# Side-chain replacements in a minibinder against dCTP deaminase

The target is a bacterial dCTP deaminase.

Target sequence: MFLSHQTIEKYIDEGKILIEPDFDKKNLRPVGIRIHLAKNLLLPEPNQVISLTVAQELKYKEIDLTREDFLLEPGQFVLGASYEAIQTPPNVLAILDGRSTVARLGLTIHITASVIDGTFETPHVAVLEIKNVGNFKIRLNFKDPVAMMLFAELKDPVTQKIQSQYGGGQSKATPPNLRFRTGDDK

Starting binder sequence: NQEAMDRAEAANRDYRAEHMRLAPELVDLYDEAQHDPEGTAQAFVQLGQKMEQAHDNFEQTLIQIWREAQ

A model of the two together, with the target as the first chain:
Amino acid sequence: MFLSHQTIEKYIDEGKILIEPDFDKKNLRPVGIRIHLAKNLLLPEPNQVISLTVAQELKYKEIDLTREDFLLEPGQFVLGASYEAIQTPPNVLAILDGRSTVARLGLTIHITASVIDGTFETPHVAVLEIKNVGNFKIRLNFKDPVAMMLFAELKDPVTQKIQSQYGGGQSKATPPNLRFRTGDDK
Amino acid sequence: NQEAMDRAEAANRDYRAEHMRLAPELVDLYDEAQHDPEGTAQAFVQLGQKMEQAHDNFEQTLIQIWREAQ
């Protein structure tokens, strides 16, 4: 059952839902919370030779949005993370949902590992795959609103790790270990 | 540009509606997985594929909208 703002606030105040580094209650919405862009972006360096079949460390330029301006050009891709790191109790799921205002500007945000469950021992951030598919140059700012997070209560607490492409997030903003799909797209 | 922005907003609304239709299925699978982890494993994969397809369709729709606006 999806939680209303009253239950979400109660669980935050009781420490059942942990949000780091901080939570401003103005971001509490009727059925969720606003999620914002963290300060660090990872811009893939061009001119890399990529192996399709071997896991490898990709090279990124790290951008700190509190220290420099960044314009995402039409056709450009960047990795980001949520500012909020979230941990839920075993009987609560956190599920990410995108925001419409980014699409209007030609920006898409794909959220890798869009579910946080109560098996996580520490607060986790969402990883954001950010693309400019429009015609505008888009300035990305620290704490831009990027998503909504919904919370659902389970009938029973999660007692074992569920291995799925939804689960995960990361305990901090770090480059994901990228593996490219091969073969079947040809 | 205003027409493209309006179409993009409508496409995002459709994508979010599909995501919100699928979200209760995910909650139900989490509940079922506590009692039948092997029997739900494939359903998690299939639901993930549905959500990825919804995002891909949305992204392709946006690409087309902005291409036509040029």
């Amino acid at each position: 059952m999806f939680l209303s703002h009253q239950t979400i606030e109660k669980y935050i105040d009781e420490g059942k839902i942990l949000i780091e580094p901080d939570f401003d209650k103005k971001n509490l919405r009727p059925v969720g919370i606003r999620i914002h862009l963290a300060k660090n972006l990872l811009l893939p360096e061009p001119n890399q030779v990529i192996s399709l079949t071997v896991a490898q460390e990709l090279k990124y330029k790290e951008i700190d949005l509190t220290r420099e301006d960044f314009l995402l050009e039409p056709g450009q891709f960047v990795l980001g993370a949520s500012y909020e790191a979230i941990q839920t109790p075993p009987n609560v799921l956190a599920i990410l949902d995108g925001r419409s205002t980014v699409a209007r500007l030609g920006l898409t945000i794909h959220i890798t590992a869009s579910v946080i469950d109560g098996t996580f021992e520490t607060p986790h951030v969402a990883v954001l795959e950010i693309k400019n598919v429009g015609n505008f140059k888009i300035r990305l700012n620290f704490k831009d609103p990027v998503a909504m997070m919904l919370f659902a209560e389970l009938k029973d607490p999660v007692t074992q790790k569920i291995q799925s492409q939804y689960g995960g997030g990361q305990s901090k903003a770090t480059p994901p270990n990228l593996r490219f799909r091969t073969g079947d797209d040809k | 540009n205003q027409e493209a922005m309006d179409r993009a907003e409508a496409a995002n609304r459709d994508y979010r509606a599909e995501h919100m239709r699928l979200a209760p299925e995910l909650v139900d699978l989490y509940d079922e997985a506590q009692h039948d982890p092997e029997g739900t494993a494939q359903a998690f994969v299939q639901l993930g594929q549905k959500m990825e397809q919804a995002h891909d369709n949305f992204e392709q729709t946006l690409i087309q909208i902005w291409r036509e606006a040029q």

All structures and binding outcomes here are computational estimates, and none has been measured.

## Candidate 1: His19Gly and Ile63Met

In the starting binder, His19 on helix 1 grazes target Ile95, Leu96 and Asp97, while Ile63 on helix 2 rests against target Val133. Replacing both is predicted to be neutral, so the starting design remains the parent sequence.

Gly19 just reaches target Arg99, Met63 still covers Val133, and binder Met20 loses contact with target Leu150. Methionine seems an adequate hydrophobic substitute at position 63.

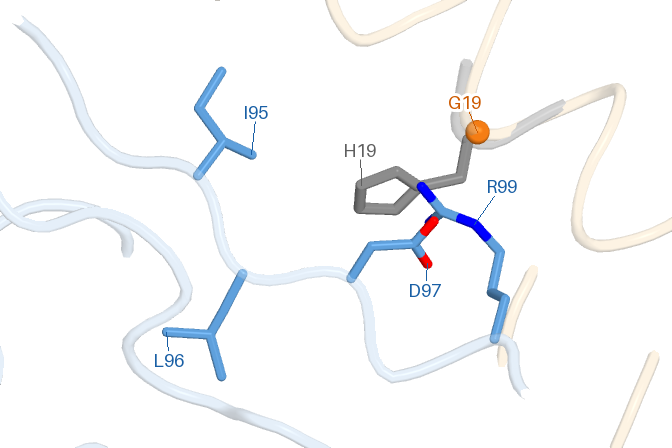
His19Gly beside target Ile95, Leu96, Asp97 and Arg99, with the old side chain gray, the new residue orange and the target's residues blue. Dashes in these pictures mark polar contacts in a single prediction; the text follows the consensus of the predictions, so the two can differ.

## Candidate 2: Gln2Glu and Tyr30Trp

Binder Gln2 brushes target Arg104. Further along helix 1, Tyr30 sits among target Leu93, Val115, Val158 and Ile162 and hydrogen bonds to Asp117. Predicted binding is far weaker, and the pair is dropped.

The candidate cannot be placed reliably on the target. Tryptophan is bulkier and lacks tyrosine's hydroxyl, so it may fit this site poorly, though Glu2 could share the blame.

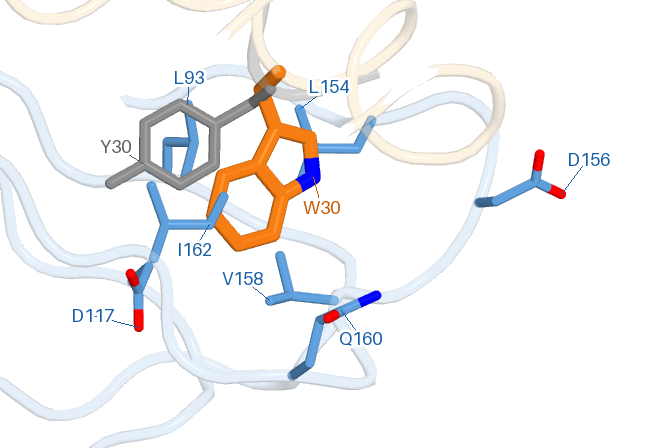
Tyr30Trp overlaid on the parent's pose, among target Leu93, Asp117, Val158 and Ile162.

## Candidate 3: His55Phe

His55, midway along binder helix 2, lies against target His110. The replacement is predicted to be beneficial, and this candidate becomes the parent sequence.

Phe55 keeps His110 and also reaches target Ile109, although binder Leu62 loses target Val133. A nonpolar ring probably suits the neighbouring isoleucine better while preserving a flat face for the target's histidine.

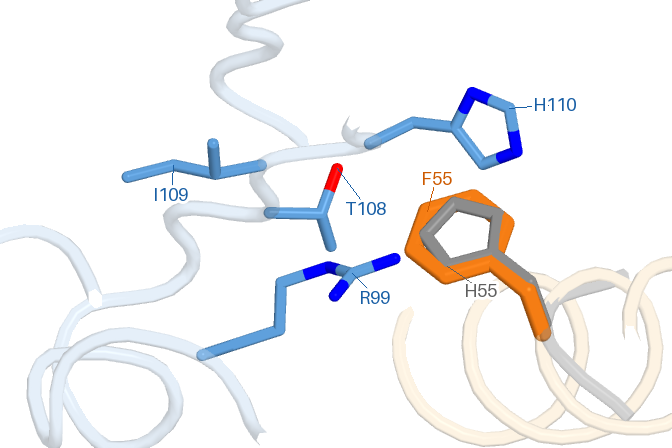
His55Phe with target Arg99, Thr108, Ile109 and His110.

## Candidate 4: Asn12Pro and Leu47Asp

Binder Asn12 on helix 1 contacts target Ala103, and the backbone of Leu47 on helix 2 hydrogen bonds to target Tyr166. Together the replacements are predicted to be strongly deleterious, and neither is kept.

No dependable binding pose emerges. Proline could disrupt helix 1, and aspartate puts a charge where a hydrophobic side chain may support the fold. Either might be enough.

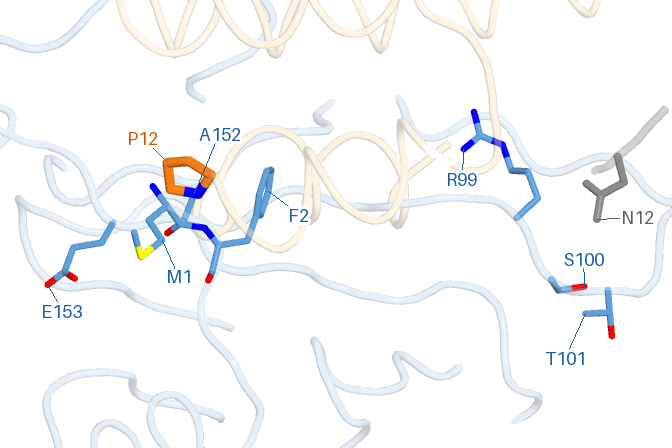
Asn12Pro superimposed on the parent's pose, near target Arg99, Ser100 and Thr101.

## Candidate 5: His19Tyr and Glu59Thr

In this parent, binder His19 touches target Asp97 and hydrogen bonds to the Leu96 backbone. Glu59 on helix 2 hydrogen bonds to target Thr108 and forms a salt bridge with Lys131. The candidate has much weaker predicted binding and is set aside.

Its position on the target is uncertain. Threonine is short and uncharged, so loss of the salt bridge is a plausible cause, as is crowding by Tyr19.

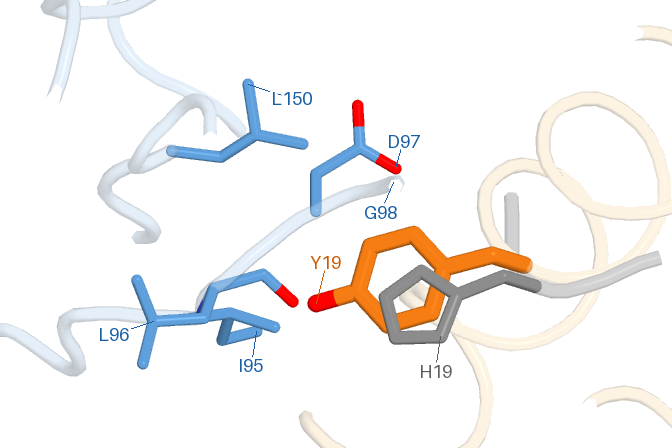
His19Tyr laid onto the parent's pose, beside target Ile95, Leu96, Asp97 and Leu150.

## Candidate 6: Tyr15Ala and Met20Leu

Both positions are on binder helix 1, where Tyr15 has no consistent target partner and Met20 leans on target Leu150. Predicted binding is much weaker, so the parent sequence stands.

There is no trustworthy pose to explain the result. Removing the large Tyr15 ring may undermine the binder's own packing, or branched leucine may fit less well than flexible methionine.

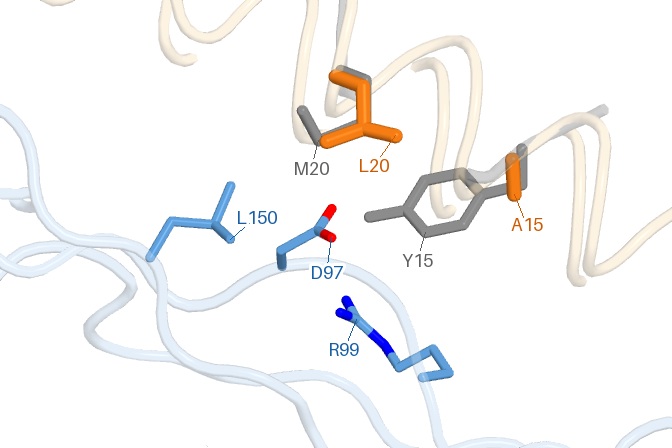
Met20Leu and Tyr15Ala overlaid on the parent's pose, with target Asp97, Arg99 and Leu150.

## Candidate 7: Phe44Tyr

Phe44 on binder helix 2 rests against target Ile162. Adding a hydroxyl is predicted to be neutral, and phenylalanine stays.

Tyr44 retains Ile162 and reaches target Ser164 and Tyr166. Binder Leu26, Val27 and Ala33 also gain target Ile95, Phe2 and Ile162, respectively. The site apparently accepts either ring, but the extra contacts bring no clear predicted gain.

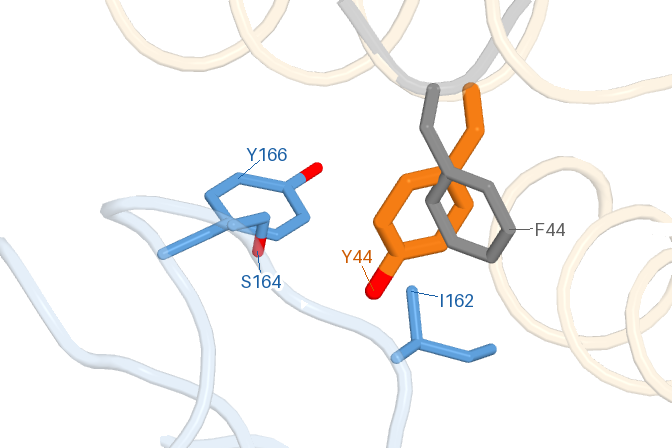
Phe44Tyr beside target Ile162, Ser164 and Tyr166.

## Candidate 8: Glu9Asp and Pro24Val

On binder helix 1, Glu9 forms a salt bridge with target Arg104, and Pro24 contacts target Phe2. Predicted binding is stronger, and both replacements enter the parent sequence.

Asp9 keeps the salt bridge and nestles against Arg104, while Val24 only skims Phe2. Binder Ala23 gains target Ile95, although binder His19 and Leu47 lose their hydrogen bonds to the target. The shorter acid may fit better, or removing proline may regularize the helix. This candidate cannot separate the two effects.

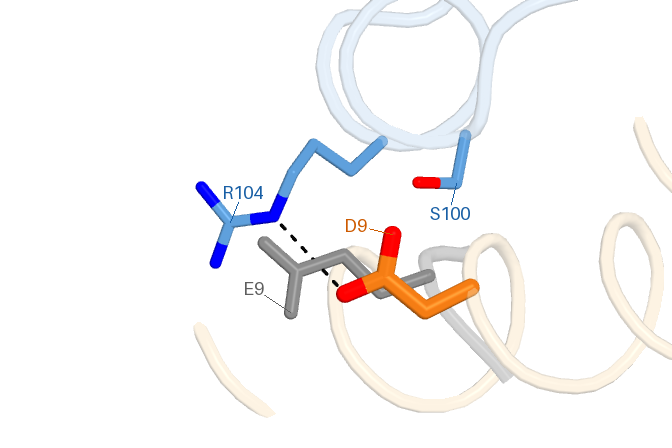
Glu9Asp with target Ser100 and Arg104.

## Candidate 9: Asp9Tyr and Phe55His

Binder Asp9 pairs with target Arg104, and binder Phe55 covers target Ile109 and His110. The combination is predicted to be deleterious and is discarded.

Tyr9 touches Arg104 without a salt bridge, and His55 gives up Ile109. Binder Phe58 also loses target Ala103, and binder Glu59 its hydrogen bond to target Thr108. Candidate 3 suggests that the return to histidine is costly, and the missing charge may add to that.

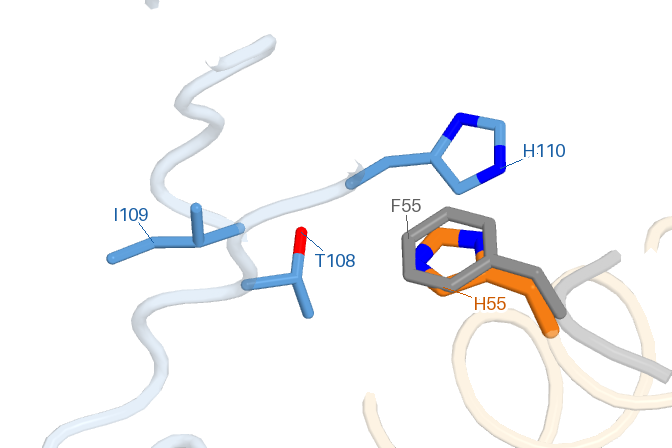
Phe55His against target Thr108, Ile109 and His110.

## Candidate 10: Leu26Thr and Glu59Asp

Leu26 on binder helix 1 contacts target Val115 and Tyr166, while binder Glu59 engages target Thr108 and Lys131. Predicted binding is essentially unchanged, and the parent sequence is retained.

Thr26 loses Val115 but hydrogen bonds to Tyr166, perhaps an even trade. Asp59 preserves both the Thr108 hydrogen bond and the Lys131 salt bridge, so the shorter acid seems sufficient in this setting.

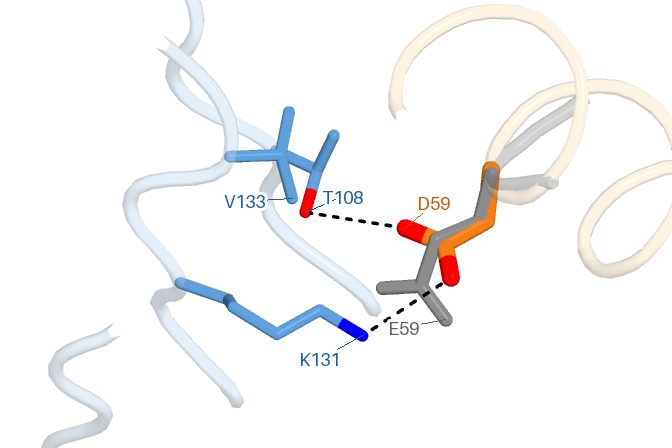
Glu59Asp near target Thr108, Lys131 and Val133.

## Candidate 11: Ala8Ser

Ala8 on binder helix 1 makes glancing contact with target Ala103 and Arg104. The replacement is predicted to be neutral and is not adopted.

Ser8 meets the same residues just as lightly, suggesting that there is room for a hydroxyl but little for it to do.

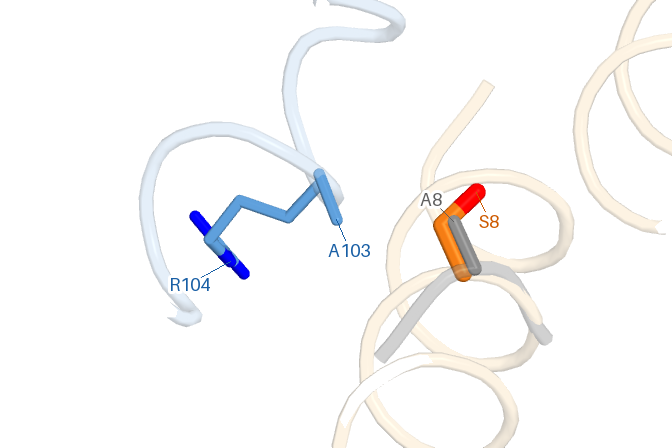
Ala8Ser beside target Ala103 and Arg104.

## Candidate 12: Gln2Trp and Gln34Leu

Binder Gln2 is in marginal contact with target Arg104. At the other end of helix 1, Gln34 lies against target Asp156 and Val158 and hydrogen bonds to the Thr159 backbone. The predicted effect is neutral, so both glutamines stay.

Trp2 remains peripheral, and Leu34 keeps Asp156 and Val158 without the hydrogen bond. That bond therefore appears dispensable.

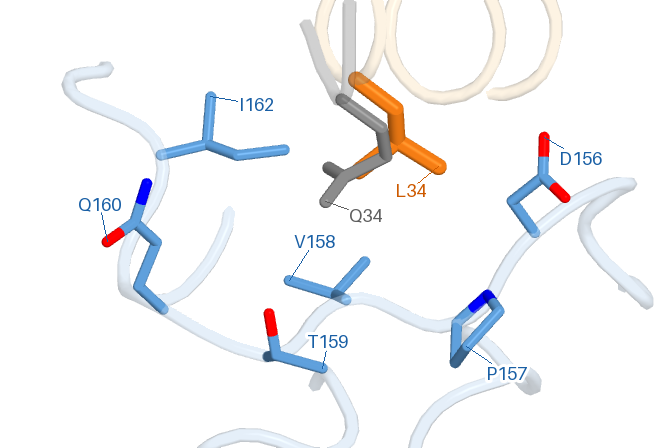
Gln34Leu along target Asp156, Pro157, Val158 and Thr159.

## Candidate 13: Asp31Glu

Asp31 on binder helix 1 contacts target Leu154 and Lys155 and hydrogen bonds to the Lys155 backbone. Lengthening it leaves predicted binding about the same, and the parent sequence stands.

Glu31 touches both residues but loses the hydrogen bond, and binder Leu26 loses target Val115. The remaining contact with this loop may be enough to accommodate the longer acid.

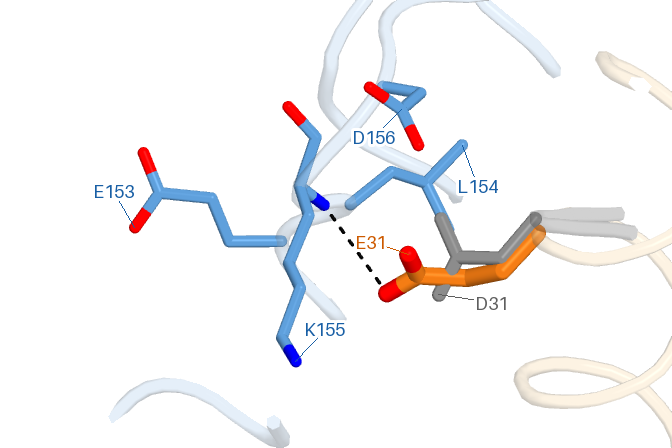
Asp31Glu beside target Glu153, Leu154, Lys155 and Asp156.

## Candidate 14: Phe55Leu and Glu59Asp

These binder residues sit a turn apart, with Phe55 on target Ile109 and His110, and Glu59 bonded to target Thr108 and Lys131. Predicted binding is weaker, and neither replacement is kept.

Leu55 retains only His110. Asp59 also turns to His110, abandoning Thr108 and Lys131, while binder Glu52 loses its hydrogen bond to that histidine. Since Asp59 is tolerated in candidate 10, the likelier cause is loss of the phenyl ring, alone or combined with the shorter acid.

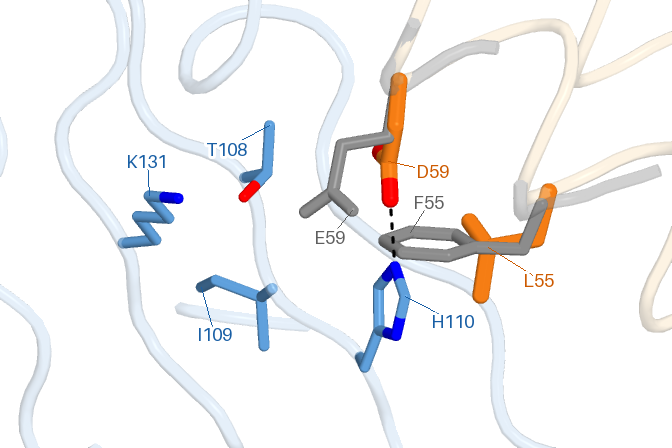
Glu59Asp and Phe55Leu with target Thr108, Ile109, His110 and Lys131.

## Candidate 15: Asp9Glu and Leu62Tyr

Binder Asp9 forms the salt bridge to target Arg104, and Leu62 on helix 2 touches target Ala103. This pair is predicted to be deleterious and is dropped.

Glu9 keeps the bridge. Tyr62 hydrogen bonds to the backbone of target Ala103, Gly106 and Leu107 and reaches Thr108 and Val133. However, binder Phe58 loses Ala103, and binder Glu52 and Glu59 lose hydrogen bonds. The large ring may gain contacts at its neighbours' expense, though reversing Glu9Asp could also matter.

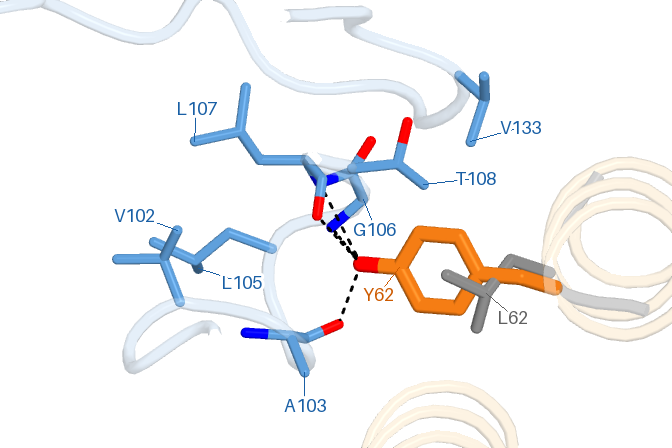
Leu62Tyr among target Ala103, Gly106, Leu107, Thr108 and Val133.

## Candidate 16: Leu62Ala and Gln70Ala

Binder Leu62 contacts target Ala103, and the binder's terminal Gln70 hydrogen bonds to target Asn135. Trimming both is predicted to be neutral, leaving the parent sequence as it is.

The alanines hardly reach the target. Elsewhere, binder Met5 and Phe58 gain target Phe136 and Thr108, respectively, and binder Asp6 forms a salt bridge with target Arg104. Either the trimmed side chains contribute little or these new contacts compensate.

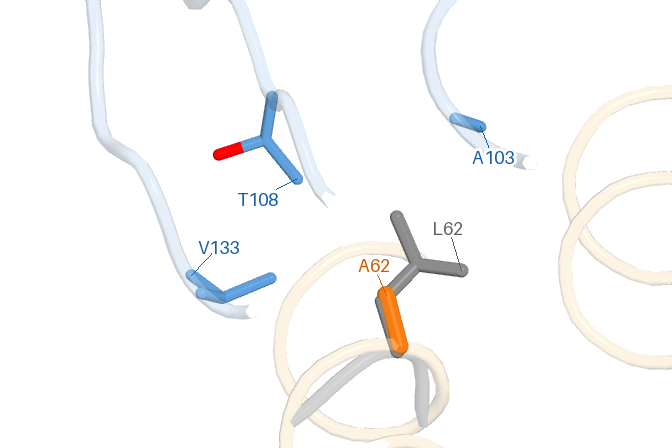
Leu62Ala near target Ala103, Thr108 and Val133.

## Candidate 17: Ala8Ser and Asp31Asn

Binder Ala8 grazes target Ala103 and Arg104, while binder Asp31 lies against target Leu154 and Lys155, hydrogen bonded to the latter's backbone. The pair gives stronger predicted binding and is carried into the parent sequence.

Ser8 now settles against Ala103, Asn31 keeps the aspartate's contacts, and binder Leu26 gains target Leu93. Ala8Ser alone is predicted to be neutral, which points to Asn31 or the combination. An amide may preserve the hydrogen bond while easing repulsion from nearby target Asp156, which glutamate would not do.

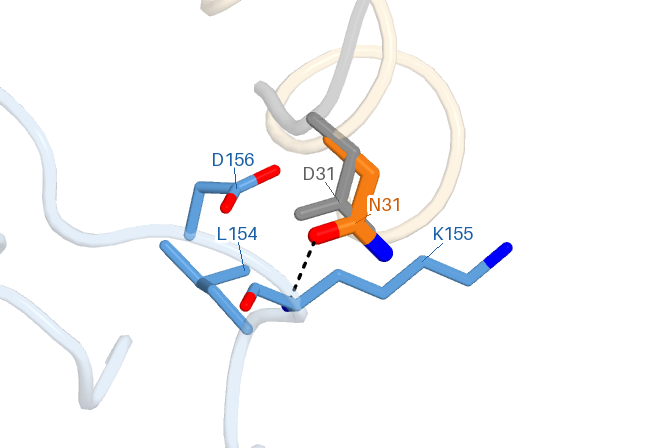
Asp31Asn against target Leu154, Lys155 and Asp156.

## Candidate 18: Val24Glu and Glu52Arg

Binder Val24 skims target Phe2, and Glu52 on helix 2 now only brushes target His110 and Thr112. Predicted binding hardly changes, and neither replacement is adopted.

Glu24 stays at the fringe of Phe2, while Arg52 hydrogen bonds to target Gln165. Both positions seem peripheral enough to accept a change in charge, although opposing effects could cancel.

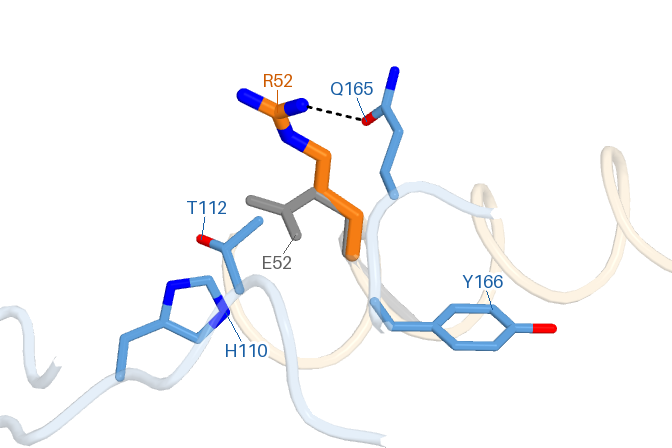
Glu52Arg with target His110, Thr112, Gln165 and Tyr166.

## The final design and what the target favors

Candidate 17 is the best design overall. It carries Ala8Ser, Glu9Asp, Pro24Val, Asp31Asn and His55Phe, with a confidently modelled interface and far stronger predicted binding than the starting design.

Final binder sequence: NQEAMDRSDAANRDYRAEHMRLAVELVDLYNEAQHDPEGTAQAFVQLGQKMEQAFDNFEQTLIQIWREAQ

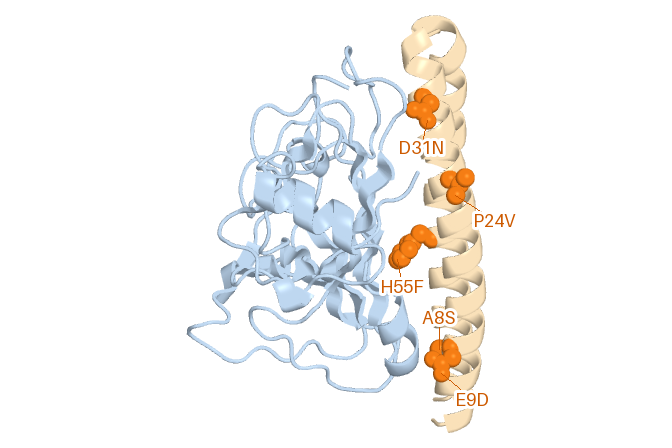
The final complex, with the target pale blue, the binder pale orange and side chains that differ from the start as orange spheres.

The predictions favor two helices that combine hydrophobic contacts with well-placed polar groups. The clearest preference is for phenylalanine at binder position 55, against target Ile109 and His110. Binder Leu26 and Tyr30 cover the patch around target Leu93 and Val115, with the tyrosine also hydrogen bonding to target Asp117. Binder Phe44 meets target Ile162, and binder Trp66, never replaced, spans target Leu105, Gly106 and Val133 through Phe136.

Among the binder's polar positions, the predictions favor aspartate at 9 for target Arg104, an acid at 59 for target Lys131 and Thr108, and asparagine at 31 for the target's Lys155 backbone, although these preferences rest on paired replacements. Small side chains suit position 8, and valine at 24 accompanies a predicted gain.

The predictions disfavor histidine at binder position 55. On the less certain evidence of pairs, they also argue against leucine there, tryptophan at 30, tyrosine at 19 or 62, proline at 12, aspartate at 47, and removing the acid at 9 or 59. They likewise favor keeping binder Met20 and Tyr15, the latter hydrogen bonding to target Asp97 in the final model.